How can a small helical protein grip a surface where aromatic rings and prolines lie among charged and polar groups? Covering the rings hides them from water, but any polar group buried along the way needs a new partner. Our target is a bacterial cyclophilin TM1367-like domain-containing protein, and our binder is a 64-residue minibinder.

Target sequence: MTHRIRITAGEIGLSAALNQTDTAQALLAALPLEAPANRWGAEIYFSIPVEREGAPDARAEMEVGELGYWPPGRAFCIFFGPTPASHGDEPRAASPVNPVGRVLDDPTRLEEVPDGAIVRIELAE

Starting binder: QSKEERKEEYEDLREVLIVQMEKLERLLASGNVSEETRKEIEQTMKFINFLIDALEEEIEEMAQ

Here is the predicted structure of the unmutated complex.
């Protein structure tokens, strides 16, 4: 069973789902989370109190709407379009991230979220 | 992956990021970039600093 979460970023609210990976379970146990957004192209990231090593399915090329965990930075990542690391239109992290889920609504709405906006991640009803 | 292998991997990544930071600093200093490109470079430098800081903390913890 996937777990539904709500992502609130500034005025934008989105539904998302965590997958069944060990990394996603650790993230679930740490909710709720709140931090100022950092932008890197069409990526939002911030540190979280979760320590996990790289997963066997870690990858740098992501999908639009995917959620990730970046082990070196202990960072939660939301990918919604190209980043400065992208080779084309694909979301791309600087190094492999553990996929932990995906946004269920239109993730391109996050383009409106400015750097520094408060992002909150919490269990959904 | 051993603790020592992970530490070496993080040190290598940190070194790569420092070199990338230096390249971006030179590009900004050249003045040959558009305003849009300048903003993207500045976001990338902020991101690289975030990663370097995080890696330095991890490396320090592993050295204990």
């Amino acid at each position: 069973m996937t777990h539904r979460i709500r992502i609130t970023a500034g005025e934008i609210g989105l539904s998302a789902a965590l997958n069944q990976t060990d990394t996603a379970q650790a993230l679930l146990a740490a909710l709720p989370l709140e931090a100022p957004a950092n932008r890197w192209g069409a990526e939002i990231y911030f540190s979280i109190p979760v320590e996990r090593e790289g997963a066997p399915d870690a990858r740098a090329e992501m999908e639009v709407g995917e959620l990730g965990y970046w082990p070196p930075g202990r960072a939660f990542c939301i990918f919604f379009g190209p980043t400065p690391a992208s080779h084309g239109d694909e979301p791309r992290a600087a190094s492999p991230v553990n996929p932990v889920g995906r946004v269920l609504d239109d993730p391109t709405r996050l383009e409106e979220v400015p750097d520094g906006a408060i992002v909150r991640i919490e269990l959904a009803e | 992956q051993s603790k020592e292998e992970r530490k070496e991997e993080y040190e290598d990544l940190r070194e790569v990021l420092i070199v990338q930071m230096e390249k971006l600093e030179r590009l900004l200093a050249s003045g040959n970039v558009s305003e849009e490109t300048r903003k993207e470079i500045e976001q990338t430098m902020k991101f690289i600093n975030f990663l370097i800081d995080a890696l330095e903390e991890e490396i320090e913890e592993m050295a204990q």

All structures and binding effects here are computed, not measured in a laboratory. Every substitution is in the binder, and each design is built on, and compared with, the best design so far.

Does L51M, in helix 2, improve binding, or is it a liability?

Prediction: It improves binding. The starting binder cannot be placed reliably on the target, whereas M51 now rests against target W70 and A94. Methionine's flexible, unbranched chain may fit there better than leucine, although we have no earlier contacts to compare. L51M is carried forward.

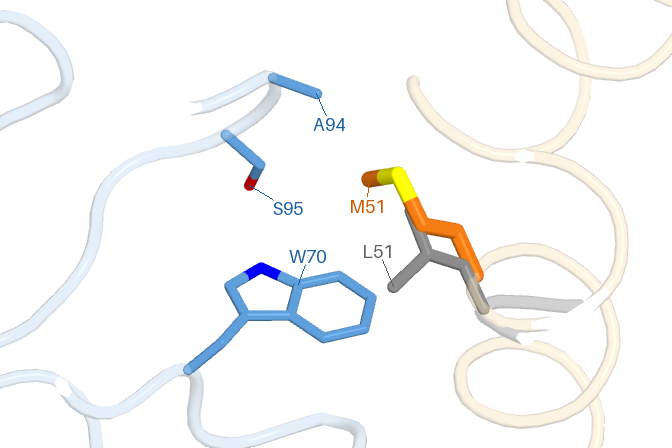
L51M beside target W70, A94 and S95, with the old side chain gray, the new one orange and target residues blue. In every panel, a dashed line is a polar contact in that particular model; the discussion ignores those that don't recur across predictions.

Does F47I/E58F, in helix 2, leave affinity intact?

Prediction: No, affinity drops. I47 keeps target W40 and Y45 but loses A94. F58 lies against target P71 and P72, giving up glutamate's salt bridge to R74. Elsewhere, binder R6 loses its salt bridge to target E53, binder Q43 trades packing against target R39 and W40 for a hydrogen bond to D115, and binder L13 reaches target A94. Neither substitution can be blamed alone, and neither is kept.

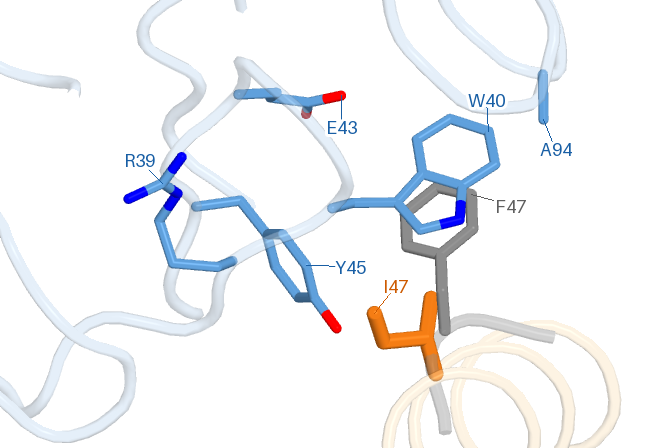
F47I with target R39, W40, E43, Y45 and A94.

Would K46T/E58G, also in helix 2, make a stronger or a weaker candidate?

Prediction: Neither; it seems equivalent, and is not adopted. K46 hydrogen-bonds to target N38 and pairs with D115, while T46 only grazes Y45. G58 lets go of target P72 and R74. These losses do not explain the tie, though exposed salt bridges often contribute little because water competes for the charges.

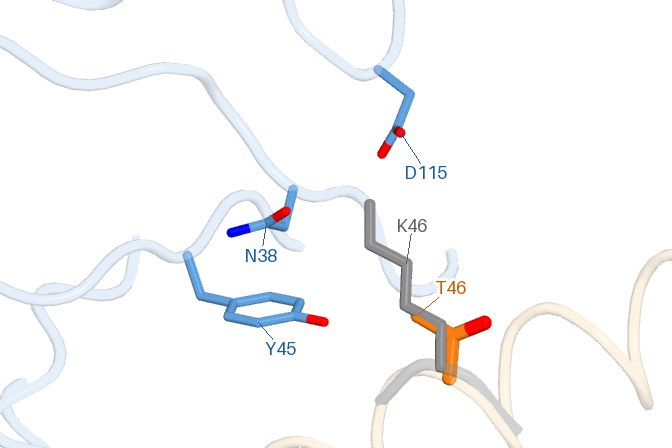
K46T with target N38, Y45 and D115.

If Q43K/K46H, in helix 2, were the only difference, would binding remain the same?

Prediction: No, it would decrease. Q43 lies against target R39 and W40 and hydrogen-bonds to the G41 backbone; K43 merely brushes W40. H46 loses lysine's bonds to target N38 and D115. Since the previous design tolerates losing K46, suspicion falls on position 43, although histidine could carry its own cost.

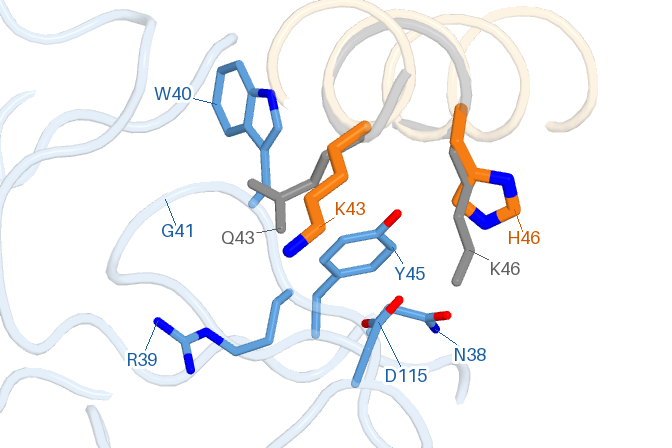
Q43K/K46H with target N38, R39, W40, G41, Y45 and D115.

Is L13H/A54N, with a substitution in each helix, a stronger binder?

Prediction: No, it's far weaker, with no dependable docked arrangement. L13 only skims target W70 and S95, while A54 nestles against W70 and P72. A larger, polar asparagine may fit poorly against those rings, but we cannot separate its effect from histidine's.

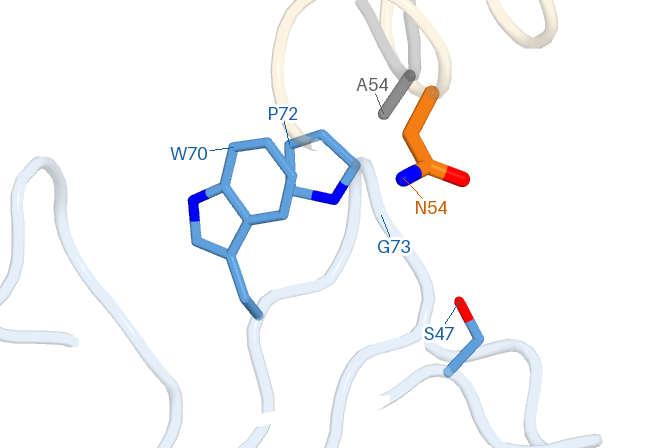
A54N with target S47, W70, P72 and G73.

Does L13E/T44S, again spanning both helices, improve binding, or is it a liability?

Prediction: It improves binding greatly. E13 turns leucine's glancing contact into a hydrogen bond with target S95, and S44 preserves threonine's hydrogen bond to target W40. A carboxylate plausibly suits this polar loop residue better than leucine does, though removing threonine's methyl group may also help. Both substitutions join L51M in the best design so far.

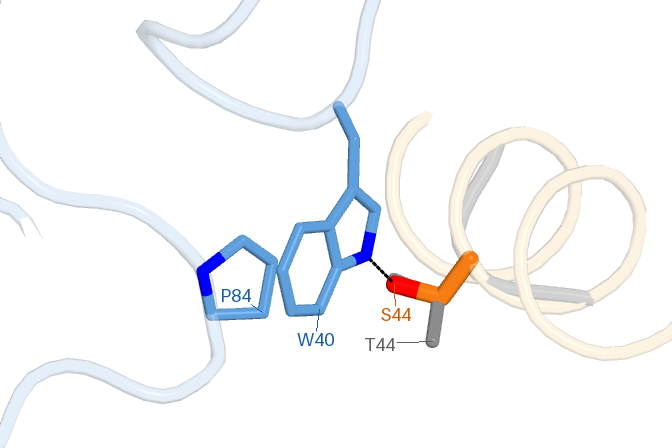
T44S with target W40 and P84.

Does Q43L/L55I, in helix 2, leave affinity intact?

Prediction: No, affinity falls. L43 touches target D115 instead of R39 and W40, and its side chain cannot hydrogen-bond to the G41 backbone. I55 retains target W70 but loses P72, perhaps because isoleucine branches closer to the backbone. Either loss could matter.

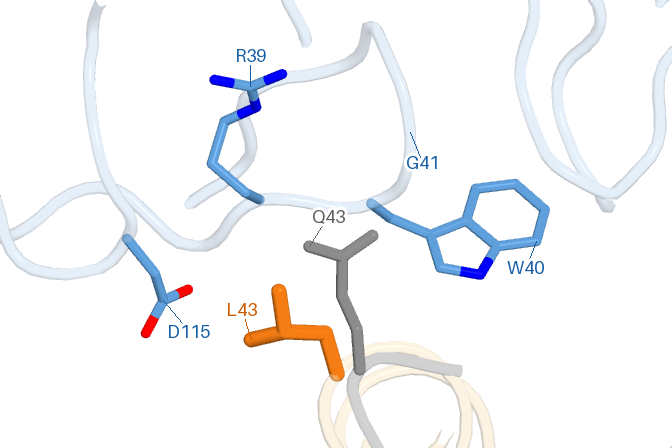
Q43L with target R39, W40, G41 and D115.

Would E13N/E58Y be a stronger or a weaker candidate?

Prediction: Much weaker, it seems. The shorter N13 touches target S95 without the hydrogen bond. Y58 adds target P71 to its P72 contact, and binder E9 reaches target P96. Meanwhile, binder Q43 loses target W40 and G41, and binder F47 loses target A94. The new proline contacts apparently fail to compensate.

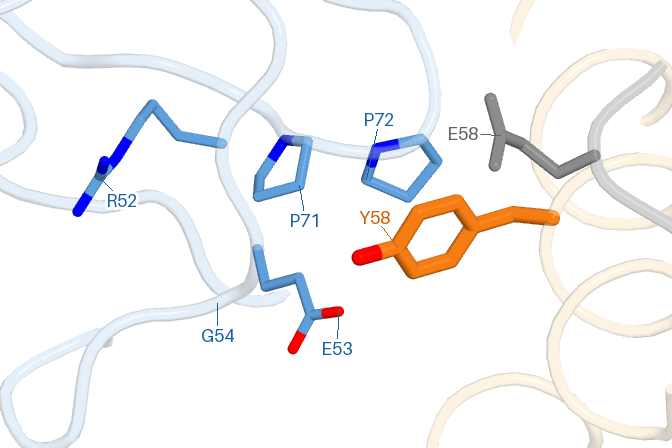
E58Y with target R52, E53, G54, P71 and P72.

If F50D/M51Q, midway along helix 2, were the only difference, would binding remain the same?

Prediction: No, it would decrease sharply, leaving the binder's placement uncertain. F50 sits among target Y45, W70, G73 and A75, and M51 covers W70 and A94. Aspartate and glutamine are costly to strip of water, so together they probably undo this hydrophobic center.

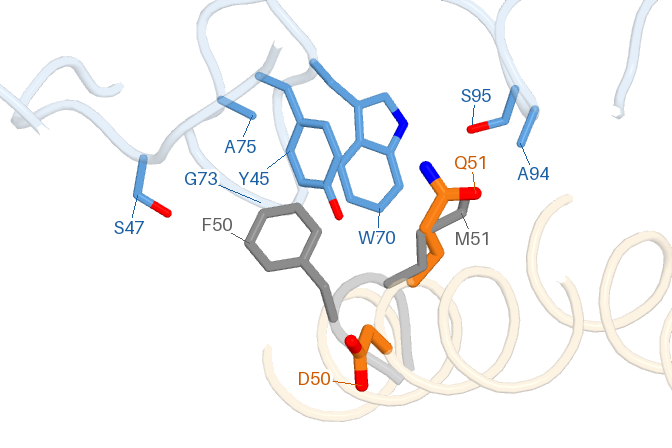
F50D/M51Q with target Y45, S47, W70, G73, A75, A94 and S95.

Is the Q43S/S44M variant a stronger binder?

Prediction: No, it's a much weaker one. S43 hydrogen-bonds to the backbone of target R39, replacing glutamine's packing and its bond to G41. M44 reaches target P84 but forfeits the hydrogen bond to W40. The pair seems to loosen the hold around that tryptophan.

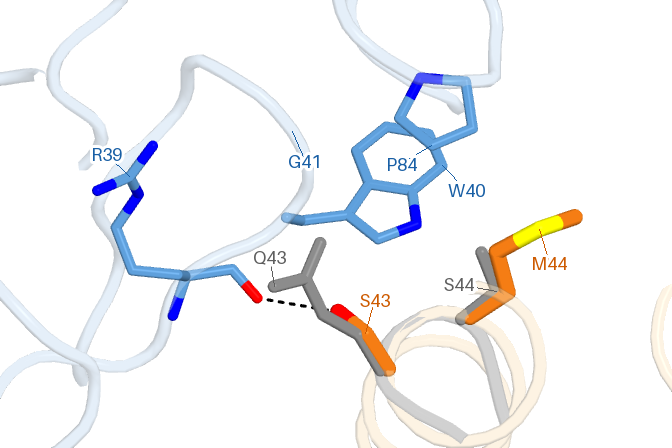
Q43S/S44M with target R39, W40, G41 and P84.

Does F47Y improve binding, or is it a liability?

Prediction: It's a liability. Tyrosine meets target W40, Y45 and A94 just as phenylalanine does, so the contacts do not explain the decline. Perhaps the added hydroxyl is partly buried without a partner.

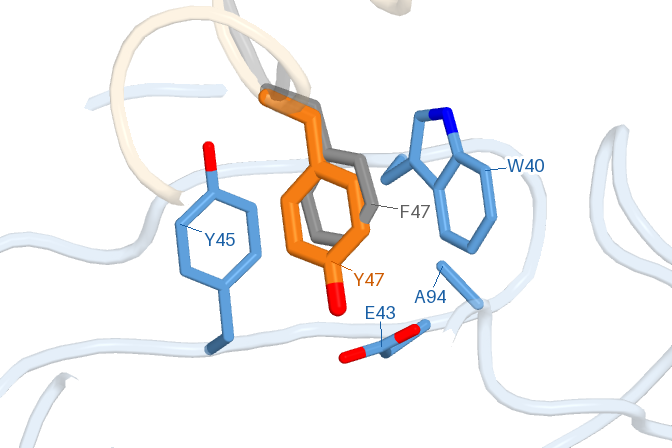
F47Y with target W40, E43, Y45 and A94.

Does K3R/D12N, in helix 1, leave affinity intact?

Prediction: Yes, affinity is essentially unchanged. Neither position engages the target consistently, before or after, which probably explains the indifference. The best design so far remains L13E/T44S/L51M.

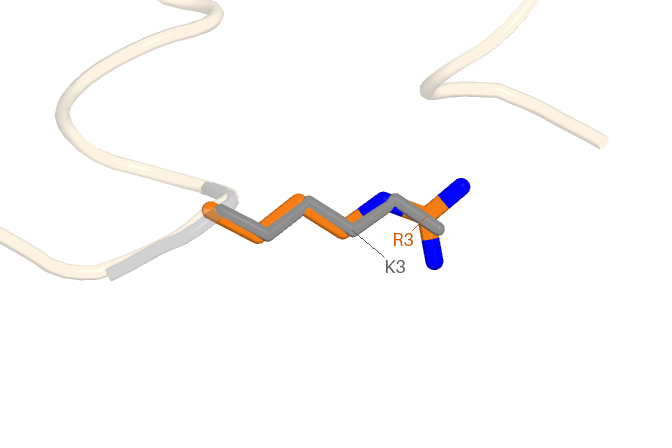
K3R, with no target residue close enough to be drawn.

Would Y10V, also in helix 1, be a stronger or a weaker candidate?

Prediction: Far weaker, it seems. Y10 leans on target P72, a familiar pairing of an aromatic ring with proline, while the short valine makes no lasting contact. Binder L55 also loses target W70, and binder E58 loses target P72. This lone substitution suggests that Y10 helps seat the neighboring helix too.

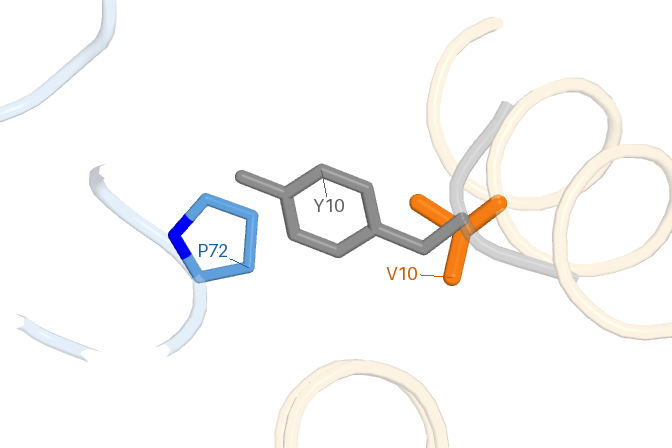
Y10V with target P72.

If F47K/E58Q were the only difference, would binding remain the same?

Prediction: No, it would increase. K47 gives up target A94 but still lies along W40 and Y45, and adds a salt bridge to target E43. Lysine can offer its hydrocarbon stem to the rings and its charged tip to the acid, a combination that isoleucine, phenylalanine and tyrosine lack. Q58 keeps the contact with target P72, and removing its charge may also contribute. Both substitutions are carried forward.

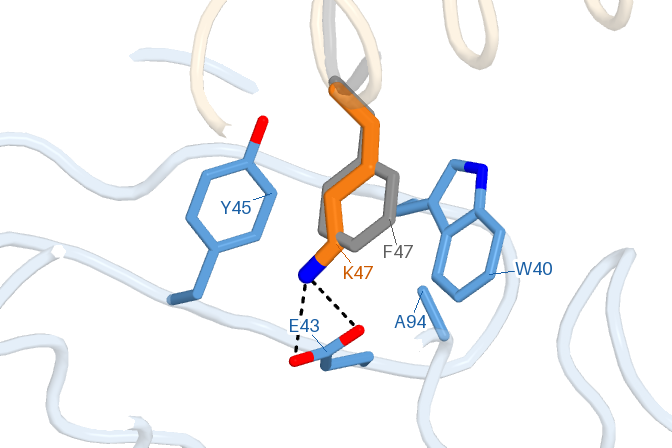
F47K with target W40, E43, Y45 and A94.

Is the E13R/F50Y variant a stronger binder?

Prediction: No, it's weaker. R13 still hydrogen-bonds to target S95, despite the reversed charge. Y50 gains a hydrogen bond to target S47 but loses G73, and binder L55 parts from target W70. The hydroxyl may disturb the central packing, or arginine may suit the loop less well than glutamate.

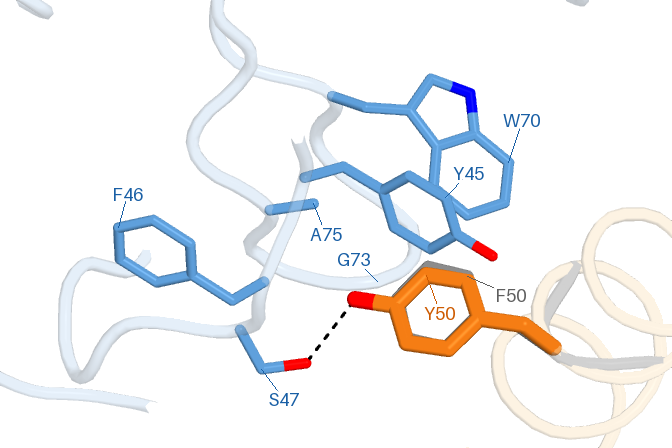
F50Y with target Y45, F46, S47, W70, G73 and A75.

Does R6H/E13Y, in helix 1, improve binding, or is it a liability?

Prediction: It's a serious liability. H6, shorter and mostly uncharged, loses arginine's salt bridge to target E53. Y13 rests on target S95 and P96 without glutamate's hydrogen bond. The added packing seems a poor exchange for those polar links.

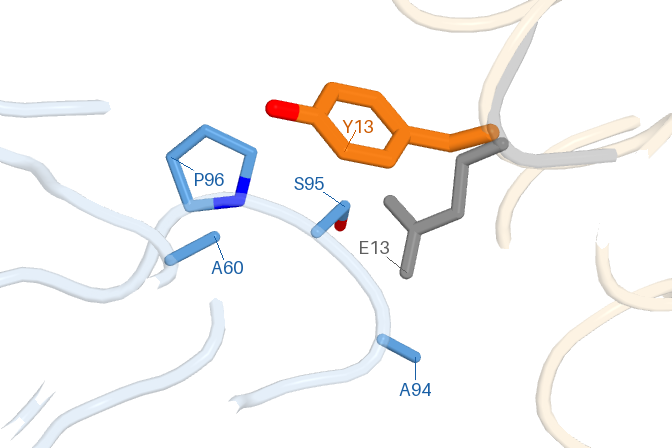
E13Y with target A60, A94, S95 and P96, the old binder laid onto the new pose.

The best design overall is therefore L13E/T44S/F47K/L51M/E58Q. It is predicted to bind far better than the start, with a confidently modelled interface.

Final binder: QSKEERKEEYEDEREVLIVQMEKLERLLASGNVSEETRKEIEQSMKKINFMIDALEEQIEEMAQ

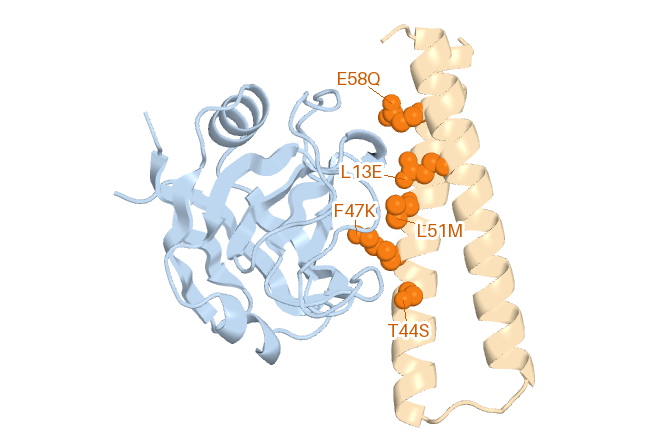
The whole final complex, with the target pale blue, the binder pale orange and side chains that differ from the start as orange spheres.

So what does this target want from a binder? The predictions favor a nonpolar center on helix 2: phenylalanine at 50, methionine at 51, a small alanine at 54 and leucine at 55, all meeting target W70. From helix 1, they favor an aromatic Y10 against target P72.

Around that center, they favor matched polar groups: binder R6 for target E53, E13 for target S95, Q43 for the target's G41 backbone, and a small hydroxyl side chain at 44 for target W40. At 47, lysine serves both the target's rings and its E43. Binder positions 3 and 12, and perhaps 46 and 58, look more forgiving.

The predictions discourage polar replacements in the center, shortening Y10 to valine, replacing Q43, tyrosine at 47 or 50, and aromatic rings at 58. Of these warnings, only Y10V and F47Y rest on single substitutions; the others are inferred from pairs.